This antibody had to grip a helical surface crowded with lysines and arginines, with a few acidic side chains along one edge and only small greasy patches between them. The chemical problem was to match those charges with opposite ones, avoid setting like against like, and still bury enough nonpolar surface to hold the two proteins together. The target was novel plant SNARE 13 (isoform X4), from a family of proteins that help membranes fuse.

No binding experiment stands behind this page: both the complexes and the effects of each substitution were computed by a structure prediction model.

Target sequence: MATSLQMSPQVEQILGEIRDNFRFLANGFQRLDKIKDSNRQSKQLEELKDKMVECKRLIKEFDREIKDEEGKNPPEVNKQLNDEKQSMIECAGSKARQGAAR

Starting antibody, heavy-chain and light-chain variable domains: VH: EVQLEQSGAELMKPGASVKISCKATGYSLLNYDMEWIKQRPGHSLEWIGEIDVRLDYTYYNEKVKGKVTFTADASSNTAYMQLSSLTSEDSAVYYCARSSLPLDYWGQGTTLTVSS VL: DIELTQSPATLSVTPGDSVSLSCRASQSVRKRLHWYQQKSHESPRLLIKYASQLESGIPSRFSGSGSGTDFTLSINSVETEDFGVYFCQQRLGDPATFGGGTKLDIK

Co-folded model of the target and the binder:
């Protein structure tokens, strides 16, 4: 039996954008330590901070969209979507701590 | 039972700063956004912004950017709104409200009067 | 910002009348529109969420309808405790905005 999370196209798109943001942040922090020029390092750090804010905004929109759809979904789907939301919140906190350490 | 208890009325002079508190009982601030609303006499409700304590995220209406700061203390389950550089335009009733996206519980309001 | 226009500004009625209050958005807000009641010297209270869902504890004489840009709050057989101001609010995006309100007065 095929097992797939049933997501609306809107939820799927937002989730994809969030995941793209997390990849950008992970790659960006790895590269940050390799930048020797202090002006370029500061510019990269600002770009990462801006991306962090965008990522959090997308998590807020994800929450809005799953709430719009709550009445249309089976309870187990709603639980899975809320679990995904919590996972993304925890990941965002981890990335924010990486940024603050710098 | 969910309740939001705000700090009492404030009488302030222009140029001062004020910090309005909103203590939540019956739920954790970590589980619901807190939103803040301004109501001037004879005006509609004006959305000031929101704080998501778990996500450590704030958003401010552009109209109040630089004037307002949201904070929260999870250990006391209390949210705060600080207004700086007060003017007579800041005289209003200020509400905190819990968000489950609609604003399902509101504080009693805090009246701020700014006069010389 | 998404502008919400409420009409009429004031509506005078006798208890027992049925009324409809209008809220029109400057662009589609889908169903992310909520209605609040504010009585004199009180905080607002949530009545209707997502255009048409009655909040727990709100009397069934209240109902909401609409989607996109045109929304209606209906009160079937107004009671004396219903007088006050009614606001619509959208949260499609940021910032959230409120309508100017409709005052429901006793005639």
């Amino acid at each position: 039996m095929a097992t797939s999370l049933q997501m609306s196209p809107q939820v799927e798109q937002i989730l994809g954008e969030i995941r793209d943001n997390f990849r950008f942040l992970a790659n960006g922090f790895q590269r940050l330590d390799k930048i020797k020029d202090s002006n370029r390092q500061s510019k990269q750090l600002e770009e990462l901070k801006d991306k962090m804010v965008e990522c959090k905004r997308l998590i807020k929109e994800f929450d809005r969209e799953i709430k719009d759809e709550e009445g249309k979904n089976p309870p187990e789907v709603n639980k899975q979507l809320n679990d995904e939301k919590q996972s993304m919140i925890e990941c965002a906190g981890s990335k924010a701590r990486q940024g603050a350490a710098r | 039972e969910v309740q939001l208890e705000q700090s009492g009325a404030e009488l302030m002079k222009p140029g001062a700063s004020v910090k309005i508190s909103c203590k939540a009982t019956g739920y954790s601030l970590l589980n619901y956004d807190m939103e803040w609303i301004k109501q001037r006499p004879g005006h509609s409700l004006e959305w000031i912004g929101e704080i998501d304590v778990r996500l450590d995220y704030t958003y401010y209406n552009e109209k109040v950017k630089g004037k307002v700061t949201f904070t929260a203390d999870a250990s006391s389950n209390t949210a705060y709104m600080q207004l700086s550089s007060l003017t007579s335009e800041d005289s209003a009733v200020y509400y905190c409200a819990r968000s489950s996206l609609p604003l399902d519980y509101w504080g009693q309001g805090t009246t701020l009067t700014v006069s010389s | 910002d998404i502008e919400l226009t409420q009409s009429p500004a004031t509506l005078s009625v006798t208890p027992g009348d049925s009324v409809s209050l209008s809220c029109r958005a400057s662009q589609s807000v889908r169903k992310r529109l909520h209605w609040y009641q504010q009585k004199s010297h009180e905080s607002p209270r949530l009545l209707i969420k997502y255009a048409s869902q009655l909040e727990s504890g709100i009397p069934s004489r209240f109902s909401g309808s609409g989607s996109g840009t045109d929304f209606t709050l209906s009160i079937n057989s107004v009671e004396t405790e219903d007088f006050g101001v009614y606001f619509c609010q959208q949260r499609l995006g940021d910032p959230a905005t409120f309508g100017g309100g409709t005052k429901l007065d006793i005639k």

Residues are numbered sequentially along each chain as shown, not by an antibody numbering scheme. In the starting model, the heavy chain lay mostly over target K56, I59, K60 and I89, and the first light-chain loop faced target E61, E65 and D68. Target R64 sat between the two chains. Each variant below was built from the best design so far.

## Variant 1: light-chain R30H/Y50I/D94S

Light-chain R30H/Y50I/D94S made predicted binding much weaker, so the starting design stayed the best so far. R30, in the first light-chain loop, had formed salt bridges with target E65 and D68, while D94, in the third, had paired with target R64. Y50 only grazed K67 and D68. The model did not place the variant reliably, so its new contacts are unknown. A likely reason is lost charge pairing: serine is neutral, and histidine is a less dependable cation than arginine.

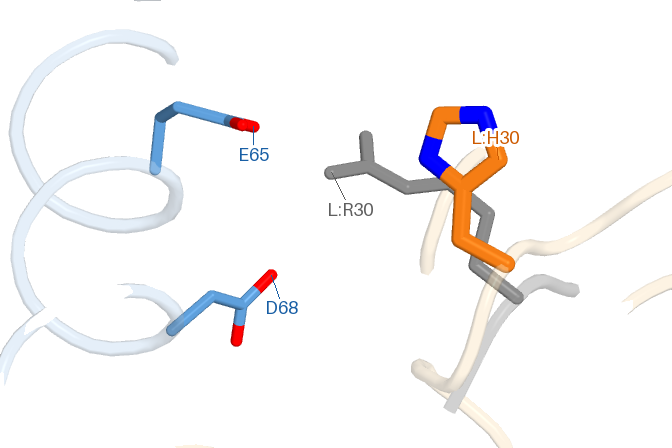
Light-chain R30H beside target E65 and D68, with the old side chain in gray, the new one in orange and target residues in blue. These views use one predicted model apiece and draw its polar contacts as dashes; the discussion ignores those that don't recur across predictions.

## Variant 2: heavy-chain D33V/L55Y

Between heavy-chain D33V/L55Y and the best design so far, the predicted advantage in binding went clearly to the best design so far, by a large margin. D33, in the first heavy-chain loop, had formed a salt bridge with target K60, which valine cannot do. L55, at the tip of the second loop, had packed on K56, I59, K60 and I89, and its backbone had hydrogen-bonded to K56. Tyrosine is bulkier and may not have fitted the same space, but the variant had no dependable pose to show this.

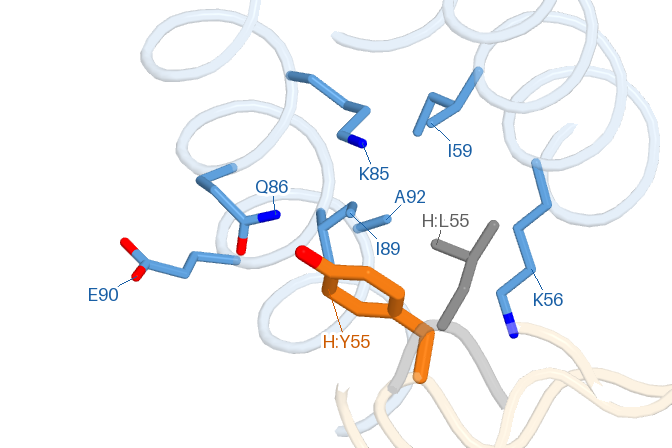
Heavy-chain L55Y, laid onto the earlier design's pose, near target K56, I59, K85, Q86, I89, E90 and A92.

## Variant 3: heavy-chain L55D/S100D and light-chain Y50W

For heavy-chain L55D/S100D with light-chain Y50W, the predicted direction of binding was steeply downward, and nothing was carried forward. L55D put a charged side chain where leucine had packed against target I59 and I89; burying that charge beside nonpolar groups is a plausible cost. S100, in the third heavy-chain loop, had made only slight contact with target K67, and light-chain Y50 had done little more with K67 and D68. The model was unsure of the new complex, so the three effects cannot be separated.

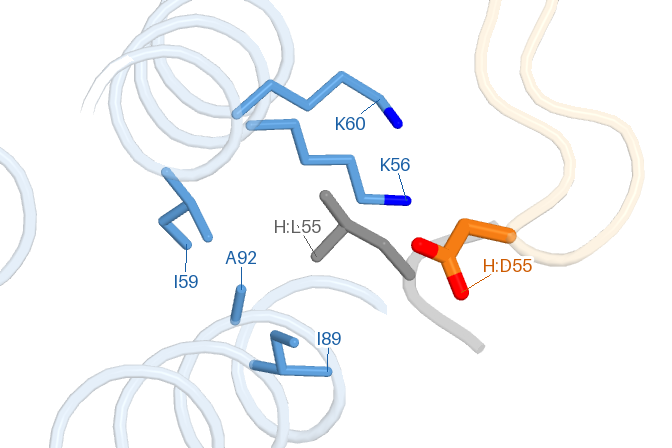
Heavy-chain L55D near target K56, I59, K60, I89 and A92.

## Variant 4: heavy-chain L55Y and light-chain R30K/D94Q

The variant with heavy-chain L55Y and light-chain R30K/D94Q was predicted to bind the target far less tightly than the best design so far, which remained the starting antibody. Leucine's packing on target K56, I59, K60 and I89 was again at stake. R30K kept the positive charge facing E65 and D68, but D94Q removed the negative charge that had paired with R64. That loss may have contributed. With no trustworthy pose, the share owed to each substitution stayed open.

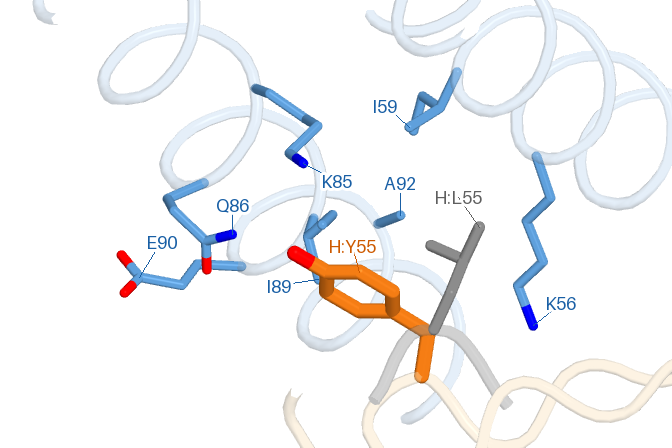
Heavy-chain L55Y, laid onto the earlier design's pose, near target K56, I59, K85, Q86, I89, E90 and A92.

## Variant 5: heavy-chain D52P and light-chain R32H

The variant with heavy-chain D52P and light-chain R32H was built from the starting design and, toward the target, was predicted to be much the weaker binder. D52, in the second heavy-chain loop, had formed a salt bridge with target K60. R32, in the first light-chain loop, had paired with E61, E65 and D68 and also packed against D68. Proline has no charge to offer K60, and histidine is a weaker match for three acids, so lost charge pairing is the simplest inference. The new arrangement was not modelled with confidence.

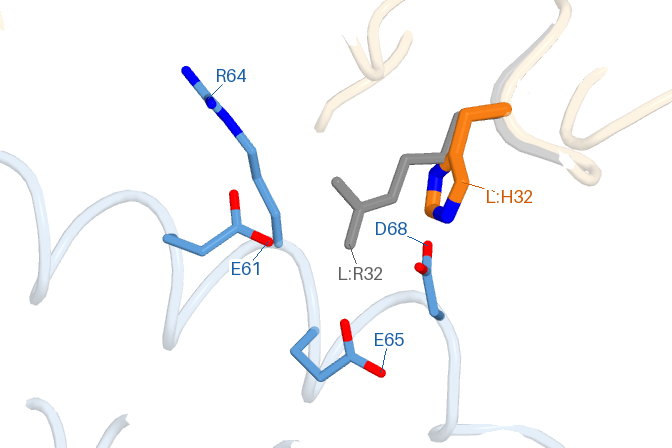
Light-chain R32H, laid onto the earlier design's pose, near target E61, R64, E65 and D68.

## Variant 6: heavy-chain D33Y/R54M/Y57Q

Heavy-chain D33Y/R54M/Y57Q was expected to show much weaker binding than the best design so far, and it was set aside. D33 had held target K60 through a salt bridge, R54 had packed on I89, and Y57 had laid its aromatic ring against K56, R57 and K60. Glutamine is smaller and not aromatic, while tyrosine at 33 has no negative charge for K60. Either change could have hurt, but the model found no firm placement from which to judge.

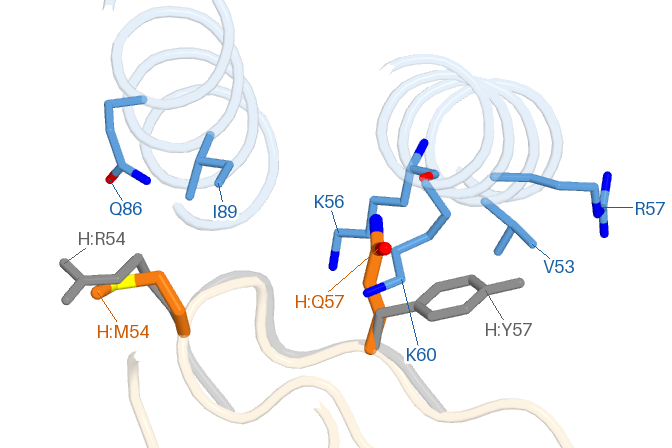
Heavy-chain Y57Q and R54M, laid onto the earlier design's pose, near target V53, K56, R57, K60, Q86 and I89.

## Variant 7: heavy-chain R54K and light-chain D94E

Heavy-chain R54K with light-chain D94E made predicted binding much weaker, leaving the starting design in place. Both substitutions kept their charge: lysine for arginine near target I89, and glutamate for aspartate opposite R64. Charge alone therefore does not account for the result. The differences in length and shape may have mattered, but without a reliable pose the contacts offer no explanation.

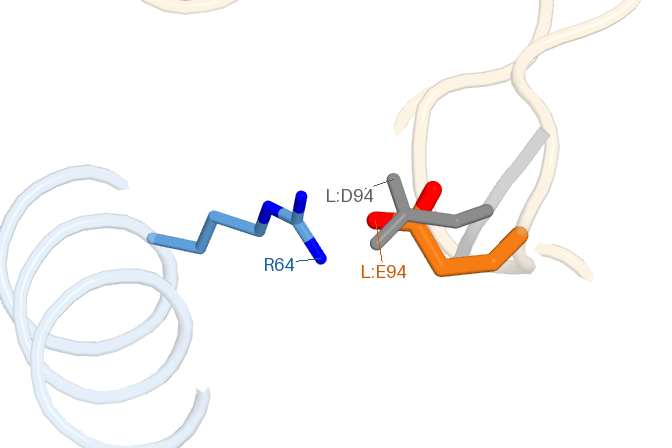
Light-chain D94E, laid onto the earlier design's pose, beside target R64.

## Variant 8: heavy-chain L101I and light-chain G93E

Compared with the best design so far, heavy-chain L101I with light-chain G93E came out well behind in predicted binding. L101, in the third heavy-chain loop, had packed on target R64 and K67. Isoleucine is just as greasy but branches closer to the backbone. G93, in the third light-chain loop, had only brushed R64, and glutamate there added bulk along with a charge that should have suited an arginine. The extra bulk may have been the problem, though the model could not settle the complex.

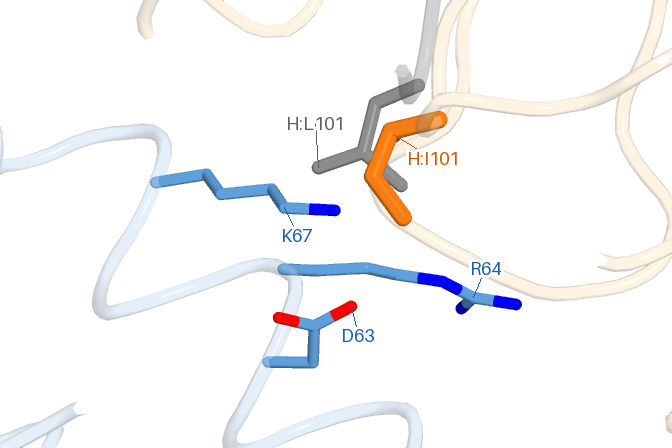
Heavy-chain L101I near target D63, R64 and K67.

## Variant 9: heavy-chain R54Q/L101G/L103F

For heavy-chain R54Q/L101G/L103F, the predicted direction of binding was upward, and the variant became the best design so far. Q54 still packed on target I89 and gained a hydrogen bond to Q86, a sensible match of two polar side chains. G101 gave up leucine's packing on R64 and K67, and residue 103 made no steady contact before or after. Heavy-chain E50 and light-chain D94 also lost their salt bridges with R64, while light-chain R32 moved near that like-charged residue. On contacts alone the gain looks surprising, and no single substitution can take the credit.

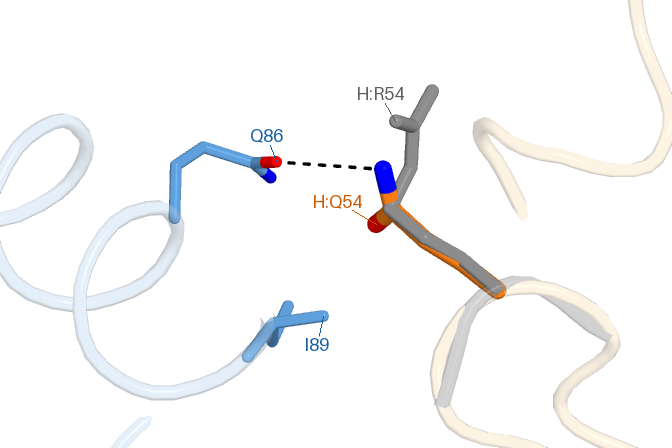
Heavy-chain R54Q near target Q86 and I89.

## Variant 10: heavy-chain D33N and light-chain Y50H/G93D

The variant with heavy-chain D33N and light-chain Y50H/G93D was predicted to bind the target far less tightly than the best design so far, so Q54, G101 and F103 were kept without it. Asparagine is close to aspartate in size but neutral, so it could not keep the salt bridge with target K60; that is the likeliest single cost. Light-chain Y50 had been a light neighbor of K67 and D68, and G93 of R64. The new contacts could not be read with confidence.

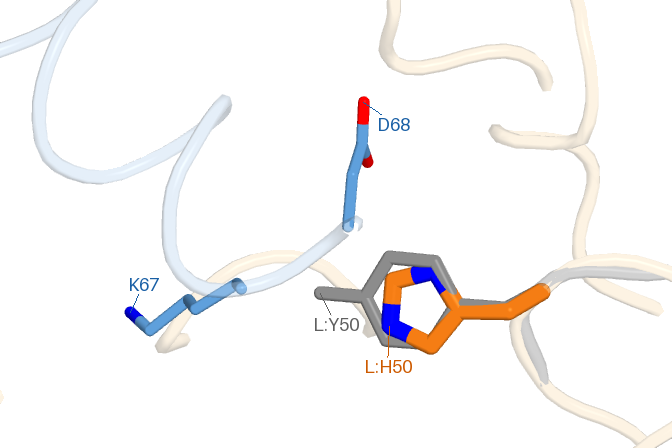
Light-chain Y50H, laid onto the earlier design's pose, near target K67 and D68.

## Variant 11: heavy-chain G101S and light-chain R30K

The variant with heavy-chain G101S and light-chain R30K was built from the best design so far and was predicted to be much the weaker binder. Here the contacts could be compared. K30 kept its positive charge but lost the salt bridges with target E65 and D68, only skimming E65 and Q10. S101 made no steady contact, and heavy-chain Q54 lost its hydrogen bond to Q86. Salt bridges from heavy-chain E50 and light-chain D94 to R64 returned, yet did not rescue the prediction. The loss of arginine's pairing at position 30 may be part of the reason.

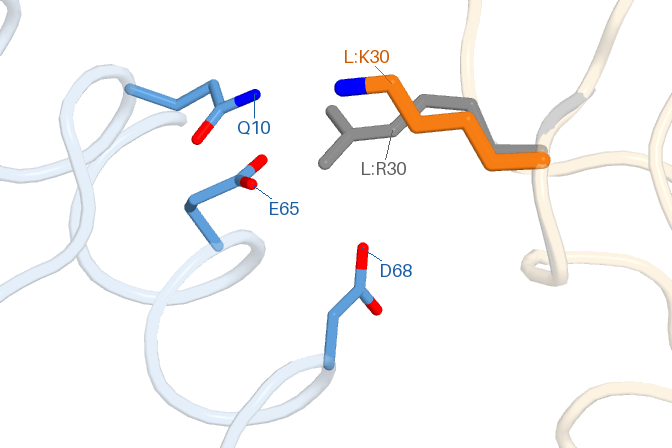
Light-chain R30K near target Q10, E65 and D68.

## Variant 12: heavy-chain L55V and light-chain R30H/Y50R

Heavy-chain L55V with light-chain R30H/Y50R was expected to show much weaker binding than the best design so far. Valine is nonpolar like leucine but smaller, so it may have filled less of the space beside target K56, I59, K60 and I89. R30H again weakened the positive partner for E65 and D68, and Y50R brought a new positive charge near both K67 and D68. The complex was not confidently modelled, and the three changes remained entangled.

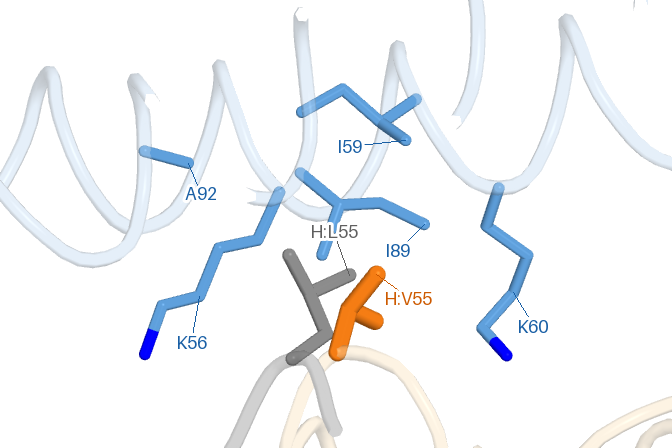
Heavy-chain L55V near target K56, I59, K60, I89 and A92.

## Variant 13: heavy-chain Q54K/S100D

Heavy-chain Q54K/S100D made predicted binding stronger, and the variant became the best design so far. D100 formed a salt bridge with target K67, where serine had made only passing contact, and this new pairing of opposite charges is a reasonable explanation. K54 still packed on I89 but gave up glutamine's hydrogen bond to Q86. Both substitutions had appeared earlier in variants predicted to be much weaker, K54 beside light-chain D94E and D100 beside heavy-chain L55D, so their value seems to depend on their company.

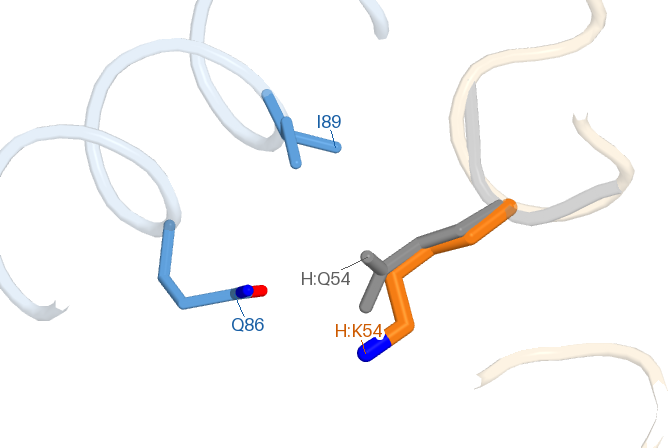
Heavy-chain Q54K near target Q86 and I89.

## Variant 14: heavy-chain D56R/G101L and light-chain L92R

Set against the best design so far, heavy-chain D56R/G101L with light-chain L92R was at a large predicted disadvantage. The listed contacts do not show why. R56 kept the hydrogen bond from its backbone to target K56, L101 regained packing on R64 and K67, and R92 grazed R64 much as leucine had. One inference is charge: two new arginines faced a surface already rich in positive residues.

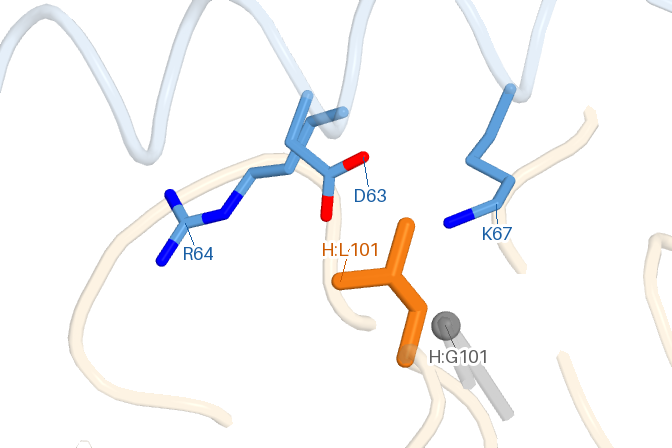
Heavy-chain G101L near target D63, R64 and K67.

## Variant 15: heavy-chain D52N/D100E/G101L

For heavy-chain D52N/D100E/G101L, the predicted direction of binding was sharply downward. D52 had been paired with target K60 and D100 with K67, while G101 had barely met K67. Asparagine is neutral, so losing the salt bridge with K60 is a plausible cost. D100E kept its charge on a longer side chain. The model gave no dependable view of how the altered loops sat.

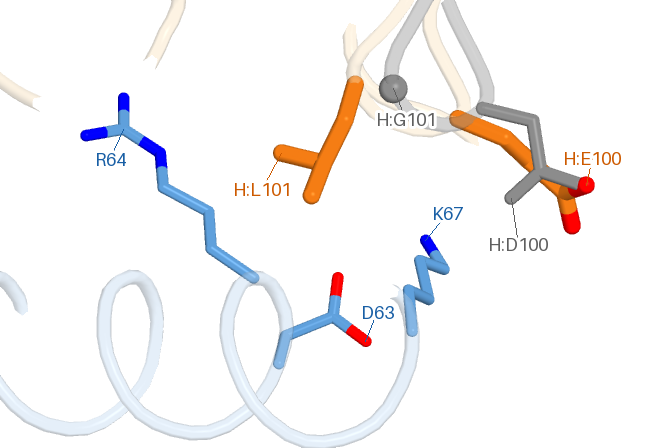
Heavy-chain G101L and D100E near target D63, R64 and K67.

## Variant 16: heavy-chain D100G and light-chain R91Y

The variant with heavy-chain D100G and light-chain R91Y was predicted to bind the target far less tightly than the best design so far. G100 has no side chain to pair with target K67, so that salt bridge was reduced to a faint touch. At light-chain position 91, arginine had sat near like-charged R64; tyrosine instead hydrogen-bonded to R64 and packed on it. That looks like an improvement locally, so the loss at K67 is the more likely culprit, though the two were not tested apart.

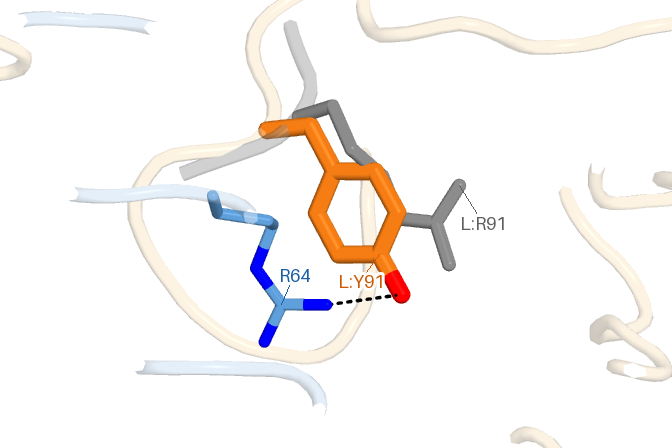
Light-chain R91Y beside target R64.

## Variant 17: heavy-chain D100E and light-chain G93A

The variant with heavy-chain D100E and light-chain G93A was built from the best design so far and was predicted to be the weaker binder, by a plain rather than a large margin. E100 kept the negative charge but no longer formed the salt bridge with target K67, perhaps because its longer side chain did not suit the spot. A93 lost glycine's slight contact with R64. Heavy-chain E50 regained a salt bridge with R64, and light-chain R32 moved away from that like charge, but neither change made up the difference.

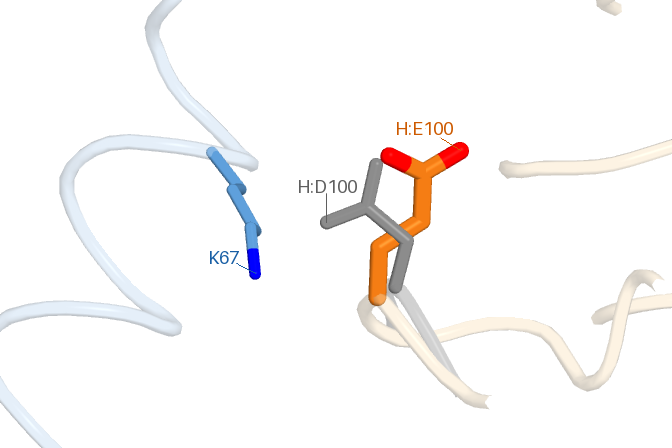
Heavy-chain D100E beside target K67.

## Variant 18: heavy-chain L55R/Y57L/D100E

Heavy-chain L55R/Y57L/D100E was expected to show much weaker binding than the best design so far. L55R replaced a nonpolar side chain with a positive one close to target K56 and K60, where repulsion is a fair inference. Y57L removed the aromatic ring that had packed on K56, R57 and K60, and D100E altered the partner of K67. No reliable pose emerged to divide the blame.

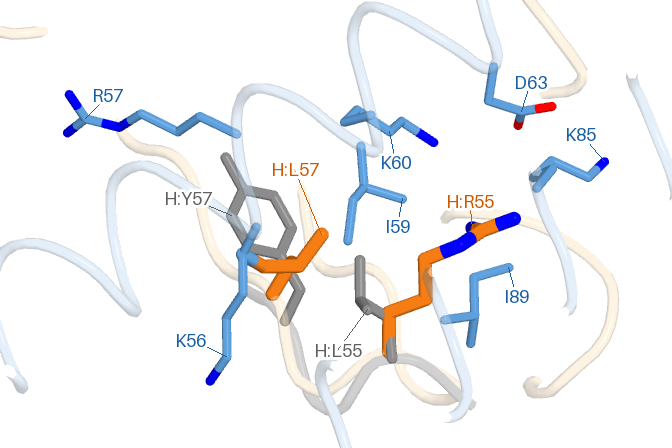
Heavy-chain L55R and Y57L near target K56, R57, I59, K60, K85, D63 and I89.

The best design overall was therefore variant 13, which carried heavy-chain R54K, S100D, L101G and L103F relative to the start and was predicted to bind better than the starting antibody.

Final antibody, heavy-chain and light-chain variable domains: VH: EVQLEQSGAELMKPGASVKISCKATGYSLLNYDMEWIKQRPGHSLEWIGEIDVKLDYTYYNEKVKGKVTFTADASSNTAYMQLSSLTSEDSAVYYCARSDGPFDYWGQGTTLTVSS VL: DIELTQSPATLSVTPGDSVSLSCRASQSVRKRLHWYQQKSHESPRLLIKYASQLESGIPSRFSGSGSGTDFTLSINSVETEDFGVYFCQQRLGDPATFGGGTKLDIK

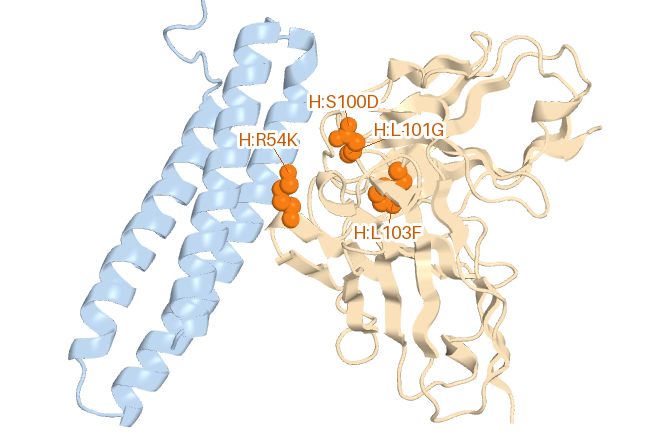
The whole final complex, with the target in pale blue, the binder in pale orange and the side chains that differ from the start as orange spheres.

## What this target wants from a binder

The predictions favor a binder that answers the target's charges in kind. On the heavy chain, that means aspartates at 33 and 52 for target K60, and at 100 for K67. Glutamate at 100 never did well, although it always came with other substitutions. On the light chain, arginines at 30 and 32 suit E65 and D68; lysine and histidine at 30, and histidine at 32, appeared only in variants predicted to be much weaker.

Between these charges, the predictions favor leucine at heavy-chain 55, against K56, I59, K60 and I89, and tyrosine at 57. Tyrosine, aspartate, valine and arginine all fared badly at 55, though never alone. Position 54 is more tolerant: glutamine and lysine each appeared in an improved design, both packing on I89. Glycine at 101 came with one improvement, while serine, isoleucine and a return to leucine did not.

Target R64 is harder to read. Salt bridges to it came and went without tracking the predicted outcome, yet every variant that altered light-chain D94 was predicted to be much weaker. The safer course is to leave that residue alone, avoid adding positive charge near the lysines and arginines, and avoid putting charge at position 55. Most substitutions were tested in groups, so these are leanings rather than rules, and single changes would be the way to sharpen them.